Edits to an antibody Fv modelled against a Labrenzia DUF4783 protein

The starting design was an antibody Fv placed against a DUF4783 domain-containing protein from an unclassified Labrenzia, possibly just one domain of it. Nothing here was measured: all structures and all effects on binding are predictions.

Target: MKKVLLLGFLICMTWSSPTLACTVNGKDWAGAVNGVLEAFKNGKYQDVKEIIKENIRVENGQEFQKLVSDLEEYEPDGFDKCRIFMREERPPIVEKLIFQFMGTDGNGIFVYLLVVDGGREFKSGIQILRVSTDIEDILKIWSNS

Starting design: VH: QVQLQESGAEVMKPGASVKISCKATGYTFTKHWMEWVKQRPGHGLEWIGEINPKLGETYYNEKFKGKATFTADTSSNTAYMQLSSLTSEDSAVYYCARRSKRDRYWGQGTTLTVSS VL: DIELTQSPATLSVTPGDSVSLSCRASQSIFQSLHWYQQKSHESPRLLIKYASESMSGIPSRFSGSGSGTDFTLSINSVETEDFGMYFCQQTHSDEHTFGGGTKLEIK

The predicted pose of the binder on its target:
């Protein structure tokens, strides 16, 4: 079971084709998500706080500052490449997205975003942001969200 | 000091190939992408593409796929761009540039003239 | 593919004038827009990164503004050494497209 599942995921992790941009379109929340992705590409990790603050459910400031410090140590200039790794729409109001980023040295991270689409009555926003170098950490959070 | 030293000017005939070099000094060559840029008189700057010297990964502007090929030699800290099947449209100044969020360093440019 | 449209193509001015150069993107590039100066027979020089962040050593008369699709480079009181070409470049996508350029020339 474990090794067979890893074999399937290994195939999905190959960079067969680069994309022109790591973006999402056609949703009220797309601007916030794309802003987060841009911040990771440019190494402007503090900008994420302002984007998420406007979209509700911001995590504790000390925990966020530790994440920023860790990212600045890991990839101070940002991540060069990005792709959508997994995406699941859970109508009517939830989307789950995992993005994969790769840096200059081949350093990689996975970024999980849980997004609530507020429709016309509620403000759309990012409810969960999680970052890990280990896809298994992210998949555990994905399954429990 | 960061320096990018490009190879000297080239005069080539149509149909030939040319290889332009960019030797990097003053920084860790494998820690930064190397970009290539074309400039024809009156045509501004065109991004050709980039290479990751450590991983050997390359990204090309679609317009230049099949025209330009990037390589890098980490033992000599030198990036290369080969241009194939030269035409008069390839006559230009070619720059290498180190890509970084914090700065940009440019080579001095290599003038390529393609004439019969 | 993201297109950058610079306007005007040429701007003829007298030293001391203040000018604005425009760069418009075909889609949102957030703030991933950079401005370069190129004088005759020289390599390009980065002036402004990320729309508004001035590089070290750039005269204070240069400033950048904008986000999304509309960007401006402002030069307050043009000096004789400022004449030359100005280019914008986006780094939002994997293809780091340049604009067509604006020539700043003496009237």
């Amino acid at each position: 079971m474990k090794k067979v599942l890893l074999l399937g995921f290994l195939i999905c992790m190959t960079w067969s084709s680069p994309t022109l941009a790591c973006t999402v379109n056609g949703k009220d929340w797309a601007g916030a998500v794309n802003g987060v992705l841009e911040a990771f590409k440019n190494g402007k990790y503090q900008d994420v706080k302002e984007i998420i603050k406007e979209n509700i459910r911001v995590e504790n400031g000390q925990e966020f500052q530790k994440l920023v410090s860790d990212l600045e140590e890991y990839e101070p200039d940002g991540f060069d490449k990005c792709r959508i790794f997994m995406r699941e729409e859970r109508p009517p109001i939830v989307e789950k997205l995992i993005f994969q980023f790769m840096g200059t040295d081949g350093n990689g991270i996975f970024v999980y975003l849980l997004v609530v689409d507020g429709g016309r009555e509620f403000k759309s926003g990012i409810q969960i942001l999680r970052v890990s170098t280990d896809i298994e950490d992210i998949l555990k959070i994905w399954s429990n969200s | 000091q960061v320096q990018l030293q490009e190879s000297g000017a080239e005069v080539m005939k149509p149909g030939a190939s040319v290889k332009i070099s960019c030797k990097a000094t003053g920084y860790t060559f494998t820690k930064h992408w190397m970009e290539w840029v074309k400039q024809r008189p009156g045509h501004g700057l065109e991004w050709i593409g980039e290479i990751n010297p450590k991983l050997g990964e390359t990204y090309y502007n679609e317009k230049f796929k099949g025209k330009a090929t990037f390589t890098a030699d980490t033992s000599s800290n030198t990036a290369y761009m080969q241009l194939s099947s030269l035409t008069s449209e390839d006559s230009a100044v070619y720059y290498c540039a180190r890509r970084s969020k914090r700065d940009r360093y440019w080579g001095q440019g290599t003038t390529l003239t393609v004439s019969s | 593919d993201i297109e950058l449209t610079q306007s005007p193509a040429t701007l003829s001015v007298t030293p001391g004038d203040s000018v604005s150069l425009s760069c418009r993107a075909s889609q949102s590039i957030f703030q991933s827009l950079h401005w370069y100066q190129q004088k005759s027979h020289e390599s390009p020089r980065l002036l402004i990164k990320y729309a508004s962040e001035s590089m070290s050593g750039i005269p204070s008369r240069f400033s950048g503004s904008g986000s999304g699709t509309d960007f401006t480079l402002s030069i307050n009181s043009v000096e004789t050494e400022d004449f030359g070409m100005y280019f914008c470049q986006q780094t939002h996508s994997d293809e780091h497209t340049f604009g067509g350029g604006t020539k700043l020339e003496i009237k």

Numbering runs sequentially along each chain. Heavy-chain residues are marked HC and light-chain residues LC, and unmarked residues belong to the target.

The light chain lay along a target helix. LC F30 packed on N34, G35 and E38, LC S32 and LC H92 hydrogen-bonded to E38, and LC Y50 and LC E53 met K44 in the adjoining loop. The heavy chain covered a strand and nearby loops, with HC W33 resting on D80, K81 and T104. Salt bridges joined HC R99 to D80, HC R102 to D77, HC K31 and HC K54 to D105, and HC E50 and LC D94 to K81.

The first mutant, LC H92R in CDR-L3, was predicted to bind far worse than the start. The histidine had packed on E38 and hydrogen-bonded to it, while its backbone bonded to K41. With arginine, no reliable pose emerged. A positive charge might seem to suit E38, but the long side chain may fit poorly here, with K41 so close.

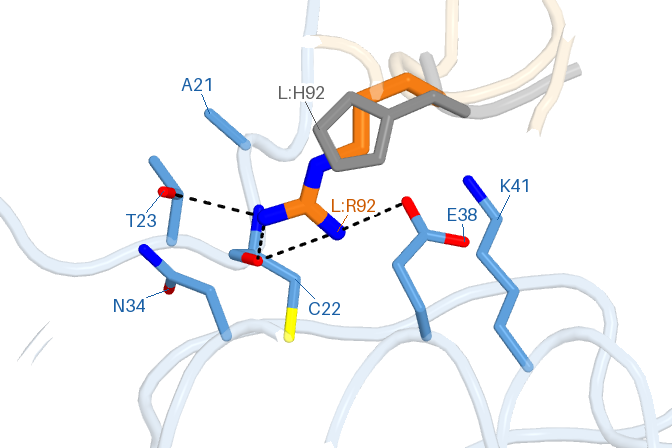
LC H92R near target N34, E38 and K41, with the old side chain gray, the new one orange and target residues blue. Dashes in these pictures mark polar contacts in a single prediction; only those that persist from model to model count as bonds in the text.

HC K31H with HC K101G underperformed the start in silico. HC K31 in CDR-H1 had paired with D105, and HC K101 in CDR-H3 had packed on N42 and D77. The mutant could not be placed with confidence. Removing two positive charges near aspartates plausibly hurt, though neither edit was tested alone.

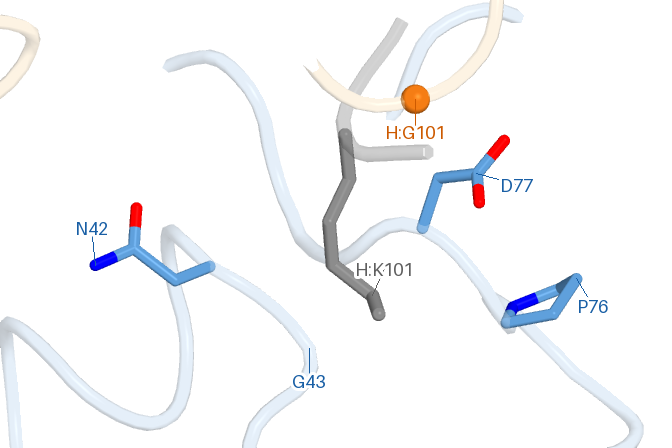
HC K101G near target N42, P76 and D77, with the mutant laid onto the earlier design's pose.

HC W33T was computed to be strongly unfavorable. This CDR-H1 tryptophan had spanned D80, K81 and T104 and hydrogen-bonded to D80. The threonine mutant had no dependable pose, perhaps because so small a side chain cannot cover that surface.

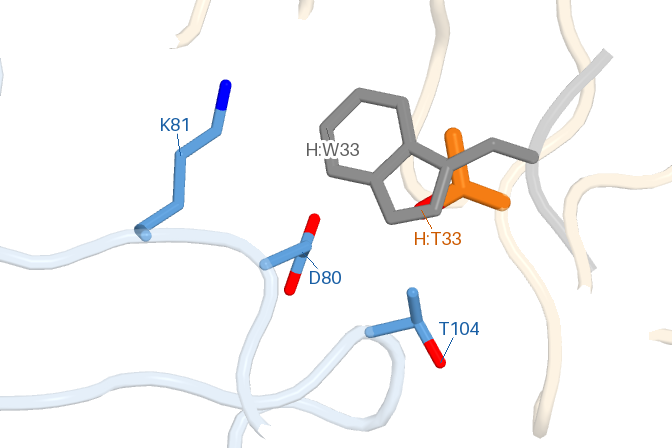
HC W33T beside target D80, K81 and T104.

LC I29V with LC Q31S was predicted to bind better, and became the best design so far. In CDR-L1, LC residue 29 only grazed E38 and LC residue 31 had no lasting contact, both before and after. Elsewhere, HC Y59 stopped packing on P18. The contacts did not explain the gain, and neither edit could be credited separately.

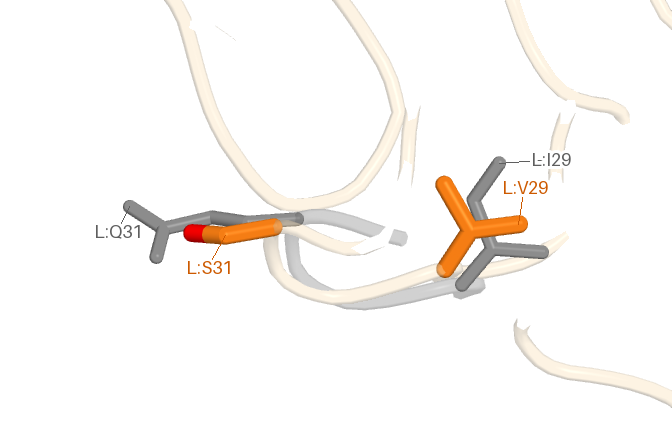
LC I29V and LC Q31S, with no target residue near enough to draw.

LC S93Q left predicted binding about level with the best design so far, and was not kept. Serine and glutamine alike just brushed K41 from CDR-L3, so the longer side chain apparently found nothing useful.

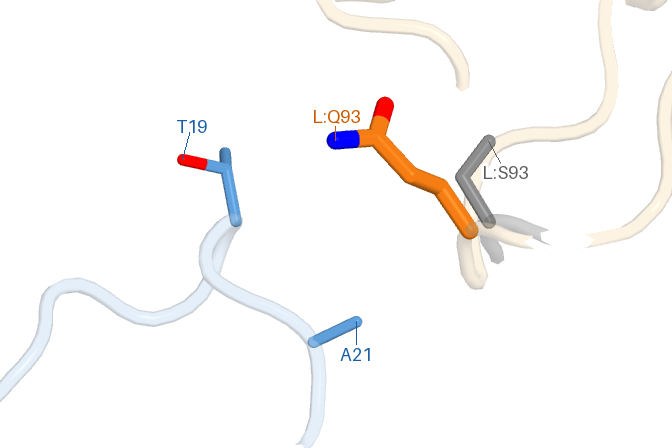
LC S93Q near target T19 and A21.

Next door, LC D94T was expected to reduce affinity. The aspartate, bridged to K81 at the start, by now touched T19, K41 and K81 only lightly, and threonine kept no steady contact. Even a loosely placed negative charge may help near two lysines.

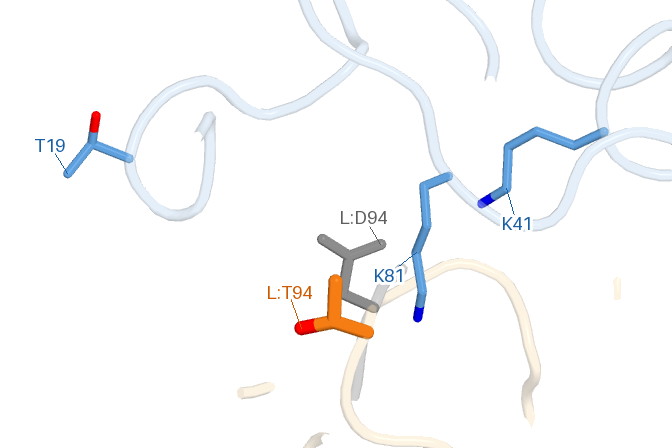
LC D94T among target T19, K41 and K81.

LC Y50D in CDR-L2 underperformed the best design so far in silico. The tyrosine had packed on N42 and K44, which aspartate scarcely reached. An acid near K44 apparently could not make up for the ring's broad surface.

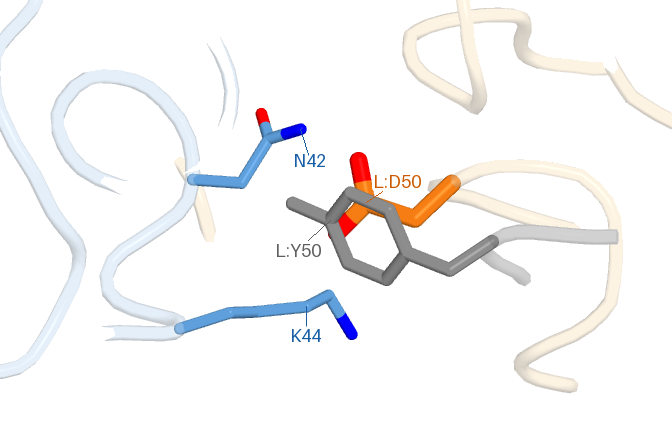
LC Y50D beside target N42 and K44.

HC Y59W in CDR-H2 was computed to be roughly neutral and was set aside. Both rings packed on K81, and the larger one added no new partner.

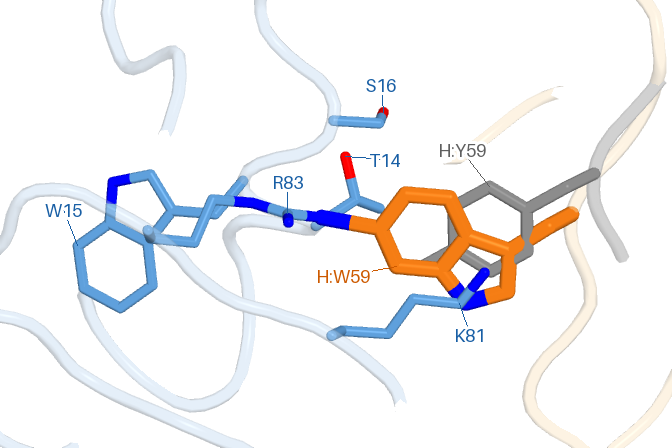
HC Y59W near target W15, S16, K81 and R83.

For LC E53Q, the prediction was much worse binding. This CDR-L2 glutamate had formed a salt bridge with K44, and without it the pose became uncertain. Glutamine has nearly the same shape, which points to the lost charge as the cause.

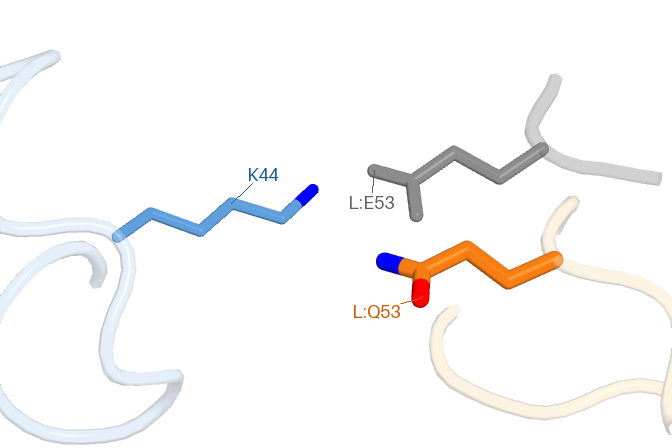
LC E53Q opposite target K44.

HC N52S, combined with the reversion LC V29I, was computed to be unfavorable. The CDR-H2 asparagine had hydrogen-bonded to the T104 backbone, whereas the shorter serine held no contact. LC residue 29 still only grazed E38. HC W33 traded its hold on D80 for backbone bonds to G103 and T104, and LC H92 stopped packing on E38. Either edit could have contributed.

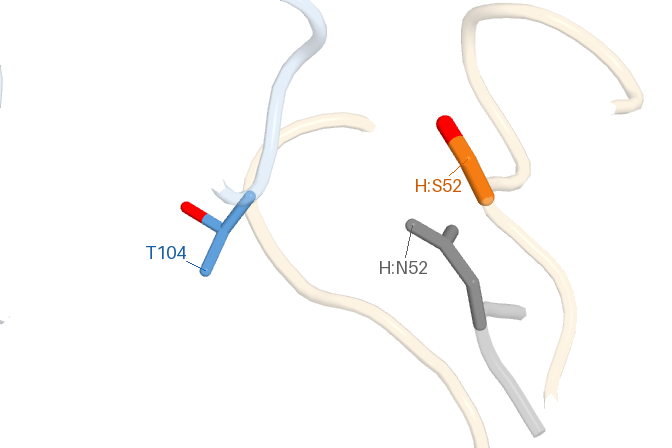
HC N52S beside target T104.

LC S32N was expected to reduce affinity relative to the best design so far. The CDR-L1 serine had hydrogen-bonded to both E38 and N42, but asparagine kept only E38. Some contacts appeared elsewhere, while packing was lost between LC Y50 and K44, LC H92 and E38, and HC W33 and D80. The larger side chain may have nudged the Fv out of its seat.

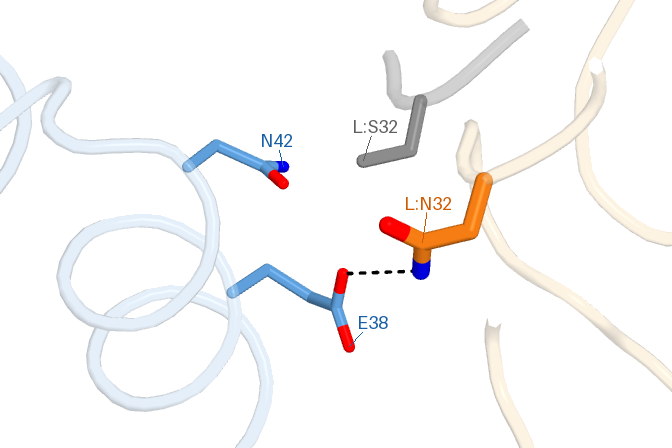
LC S32N beside target E38 and N42.

HC R102P in CDR-H3 outperformed the best design so far by a wide margin in silico and took its place. The arginine had packed on D77 and formed a salt bridge with it, while proline made no steady target contact. However, HC K101 gained a hydrogen bond to the F79 backbone, and HC W33 gained one to T104. Proline restricts the backbone, so it may have held the loop in a shape that served its neighbors better.

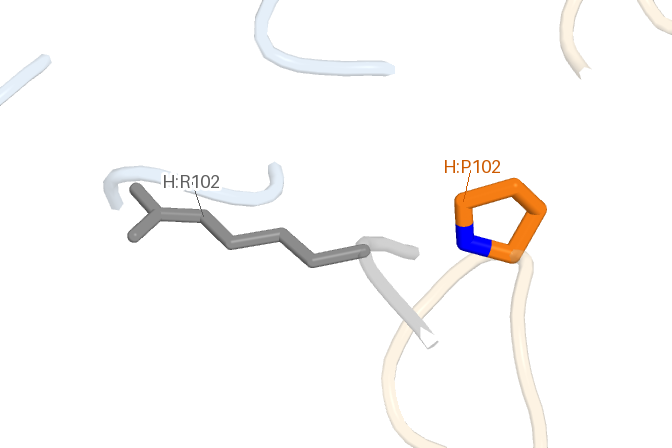
HC R102P, with the parent laid onto the mutant's pose and no target residue near enough to draw.

On this background, HC W33S was predicted to bind worse. Tryptophan had packed on D80, K81 and T104 and hydrogen-bonded to D80 and T104, but serine retained only the packing on T104. The pose shifted, bringing HC E50 near the like-charged D80. As with threonine, a small hydroxyl side chain seemed a poor substitute for the ring.

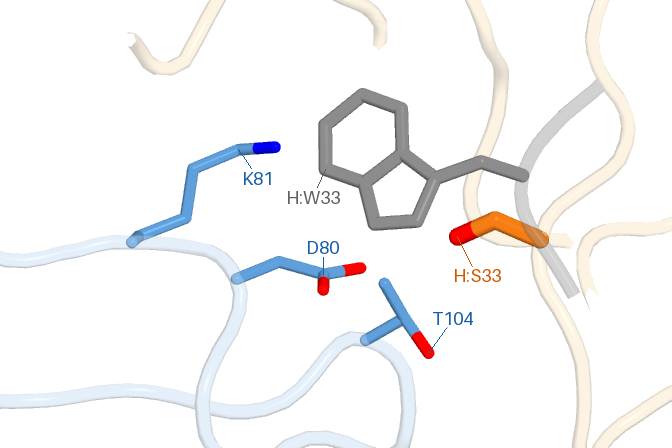
HC W33S beside target D80, K81 and T104.

The CDR-L1 edit LC F30H was computed to be unfavorable. Phenylalanine had lain on N34 and E38, and histidine kept only E38. HC W33 picked up packing on M102 but lost its bond to T104, and the salt bridge from LC D94 to K81 disappeared. A smaller, more polar ring probably covered the helix less well.

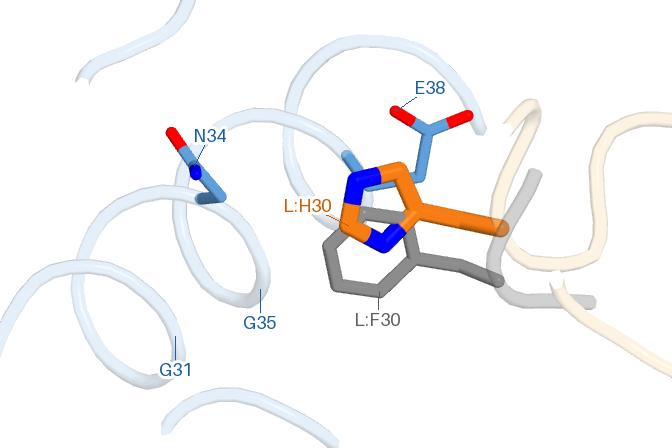
LC F30H against target G31, N34, G35 and E38.

HC W33F was expected to enhance affinity, and this mutant became the best design so far. Phenylalanine preserved the packing on D80, K81 and T104 while giving up tryptophan's hydrogen bonds. The backbone of LC T91 gained a bond to K41, and HC K101 lost its bonds to the K41 and F79 backbones. Taken with the threonine and serine mutants, this suggested that aromatic packing mattered more here than hydrogen bonding.

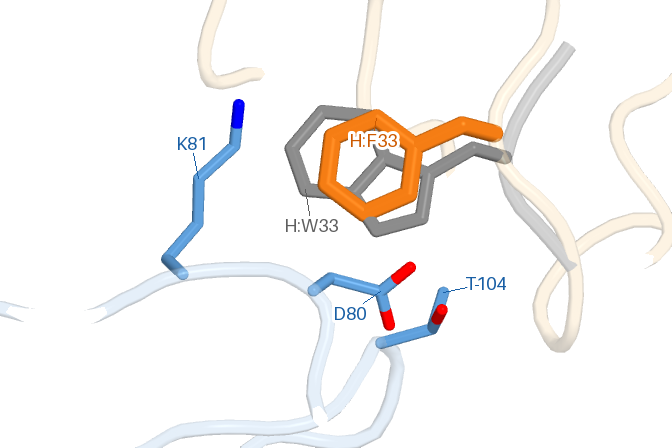
HC W33F beside target D80, K81 and T104.

HC Y59W with LC E95L underperformed that design in silico. Tryptophan again packed on K81 as tyrosine had. The leucine in CDR-L3 packed on T19, where glutamate had made no steady contact, and HC K101 regained its bond to F79. These added contacts did not account for the decline. HC Y59W had been neutral alone, which cast suspicion on LC E95L, although that was on an earlier background.

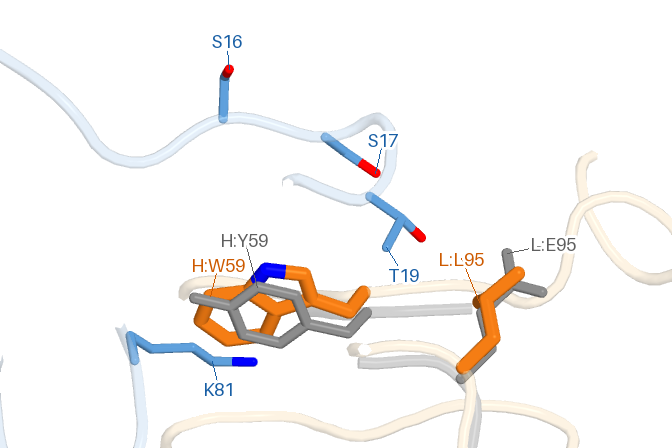
HC Y59W and LC E95L near target S16, S17, T19 and K81.

HC N52Q with LC D94Q was predicted to bind far worse than the best design so far. The HC glutamine kept the bond to the T104 backbone but not the packing. The LC glutamine lost the salt bridge to K81 and only skimmed that residue and T19. HC K101 regained backbone partners, but HC K54 left D105 and LC T91 lost its bond to K41. The missing charge fitted the LC D94T result, though the two edits' shares could not be separated.

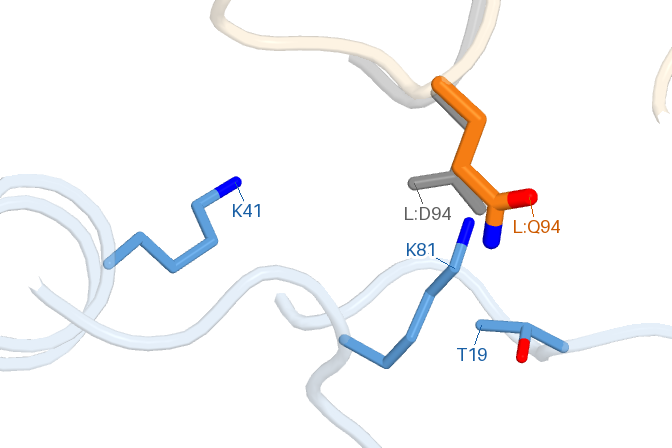
LC D94Q among target T19, K41 and K81.

The best design overall carried LC I29V, LC Q31S, HC R102P and HC W33F. It was predicted to bind far better than the start, with a confidently modelled interface.

Final design: VH: QVQLQESGAEVMKPGASVKISCKATGYTFTKHFMEWVKQRPGHGLEWIGEINPKLGETYYNEKFKGKATFTADTSSNTAYMQLSSLTSEDSAVYYCARRSKPDRYWGQGTTLTVSS VL: DIELTQSPATLSVTPGDSVSLSCRASQSVFSSLHWYQQKSHESPRLLIKYASESMSGIPSRFSGSGSGTDFTLSINSVETEDFGMYFCQQTHSDEHTFGGGTKLEIK

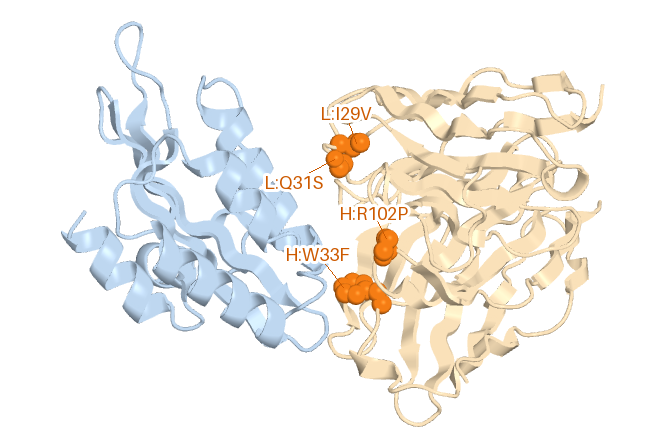
The whole final complex, with the target pale blue, the binder pale orange and side chains that differ from the start as orange spheres.

Against this target, the predictions favored aromatic rings laid across polar surfaces: phenylalanine at HC 33 over D80, K81 and T104, phenylalanine at LC 30 on the helix, and tyrosine at LC 50 against N42 and K44. Around E38 they favored compact hydrogen-bonding side chains, namely LC S32 and LC H92. They also favored acids facing the target's lysines, most clearly LC E53 at K44 and also LC D94 near K81. HC N52 at T104 and the bridges from HC R99 and HC K101 to D80 and from HC E50 to K81 remained in the final model, though none was tested alone.

In CDR-H3, proline at HC 102 was preferred even at the cost of a salt bridge, while larger side chains at HC 59 and LC 93 brought no predicted gain. The predictions argued against replacing the key rings with small or polar residues, neutralizing the acids that face lysines, and enlarging the side chains beside E38.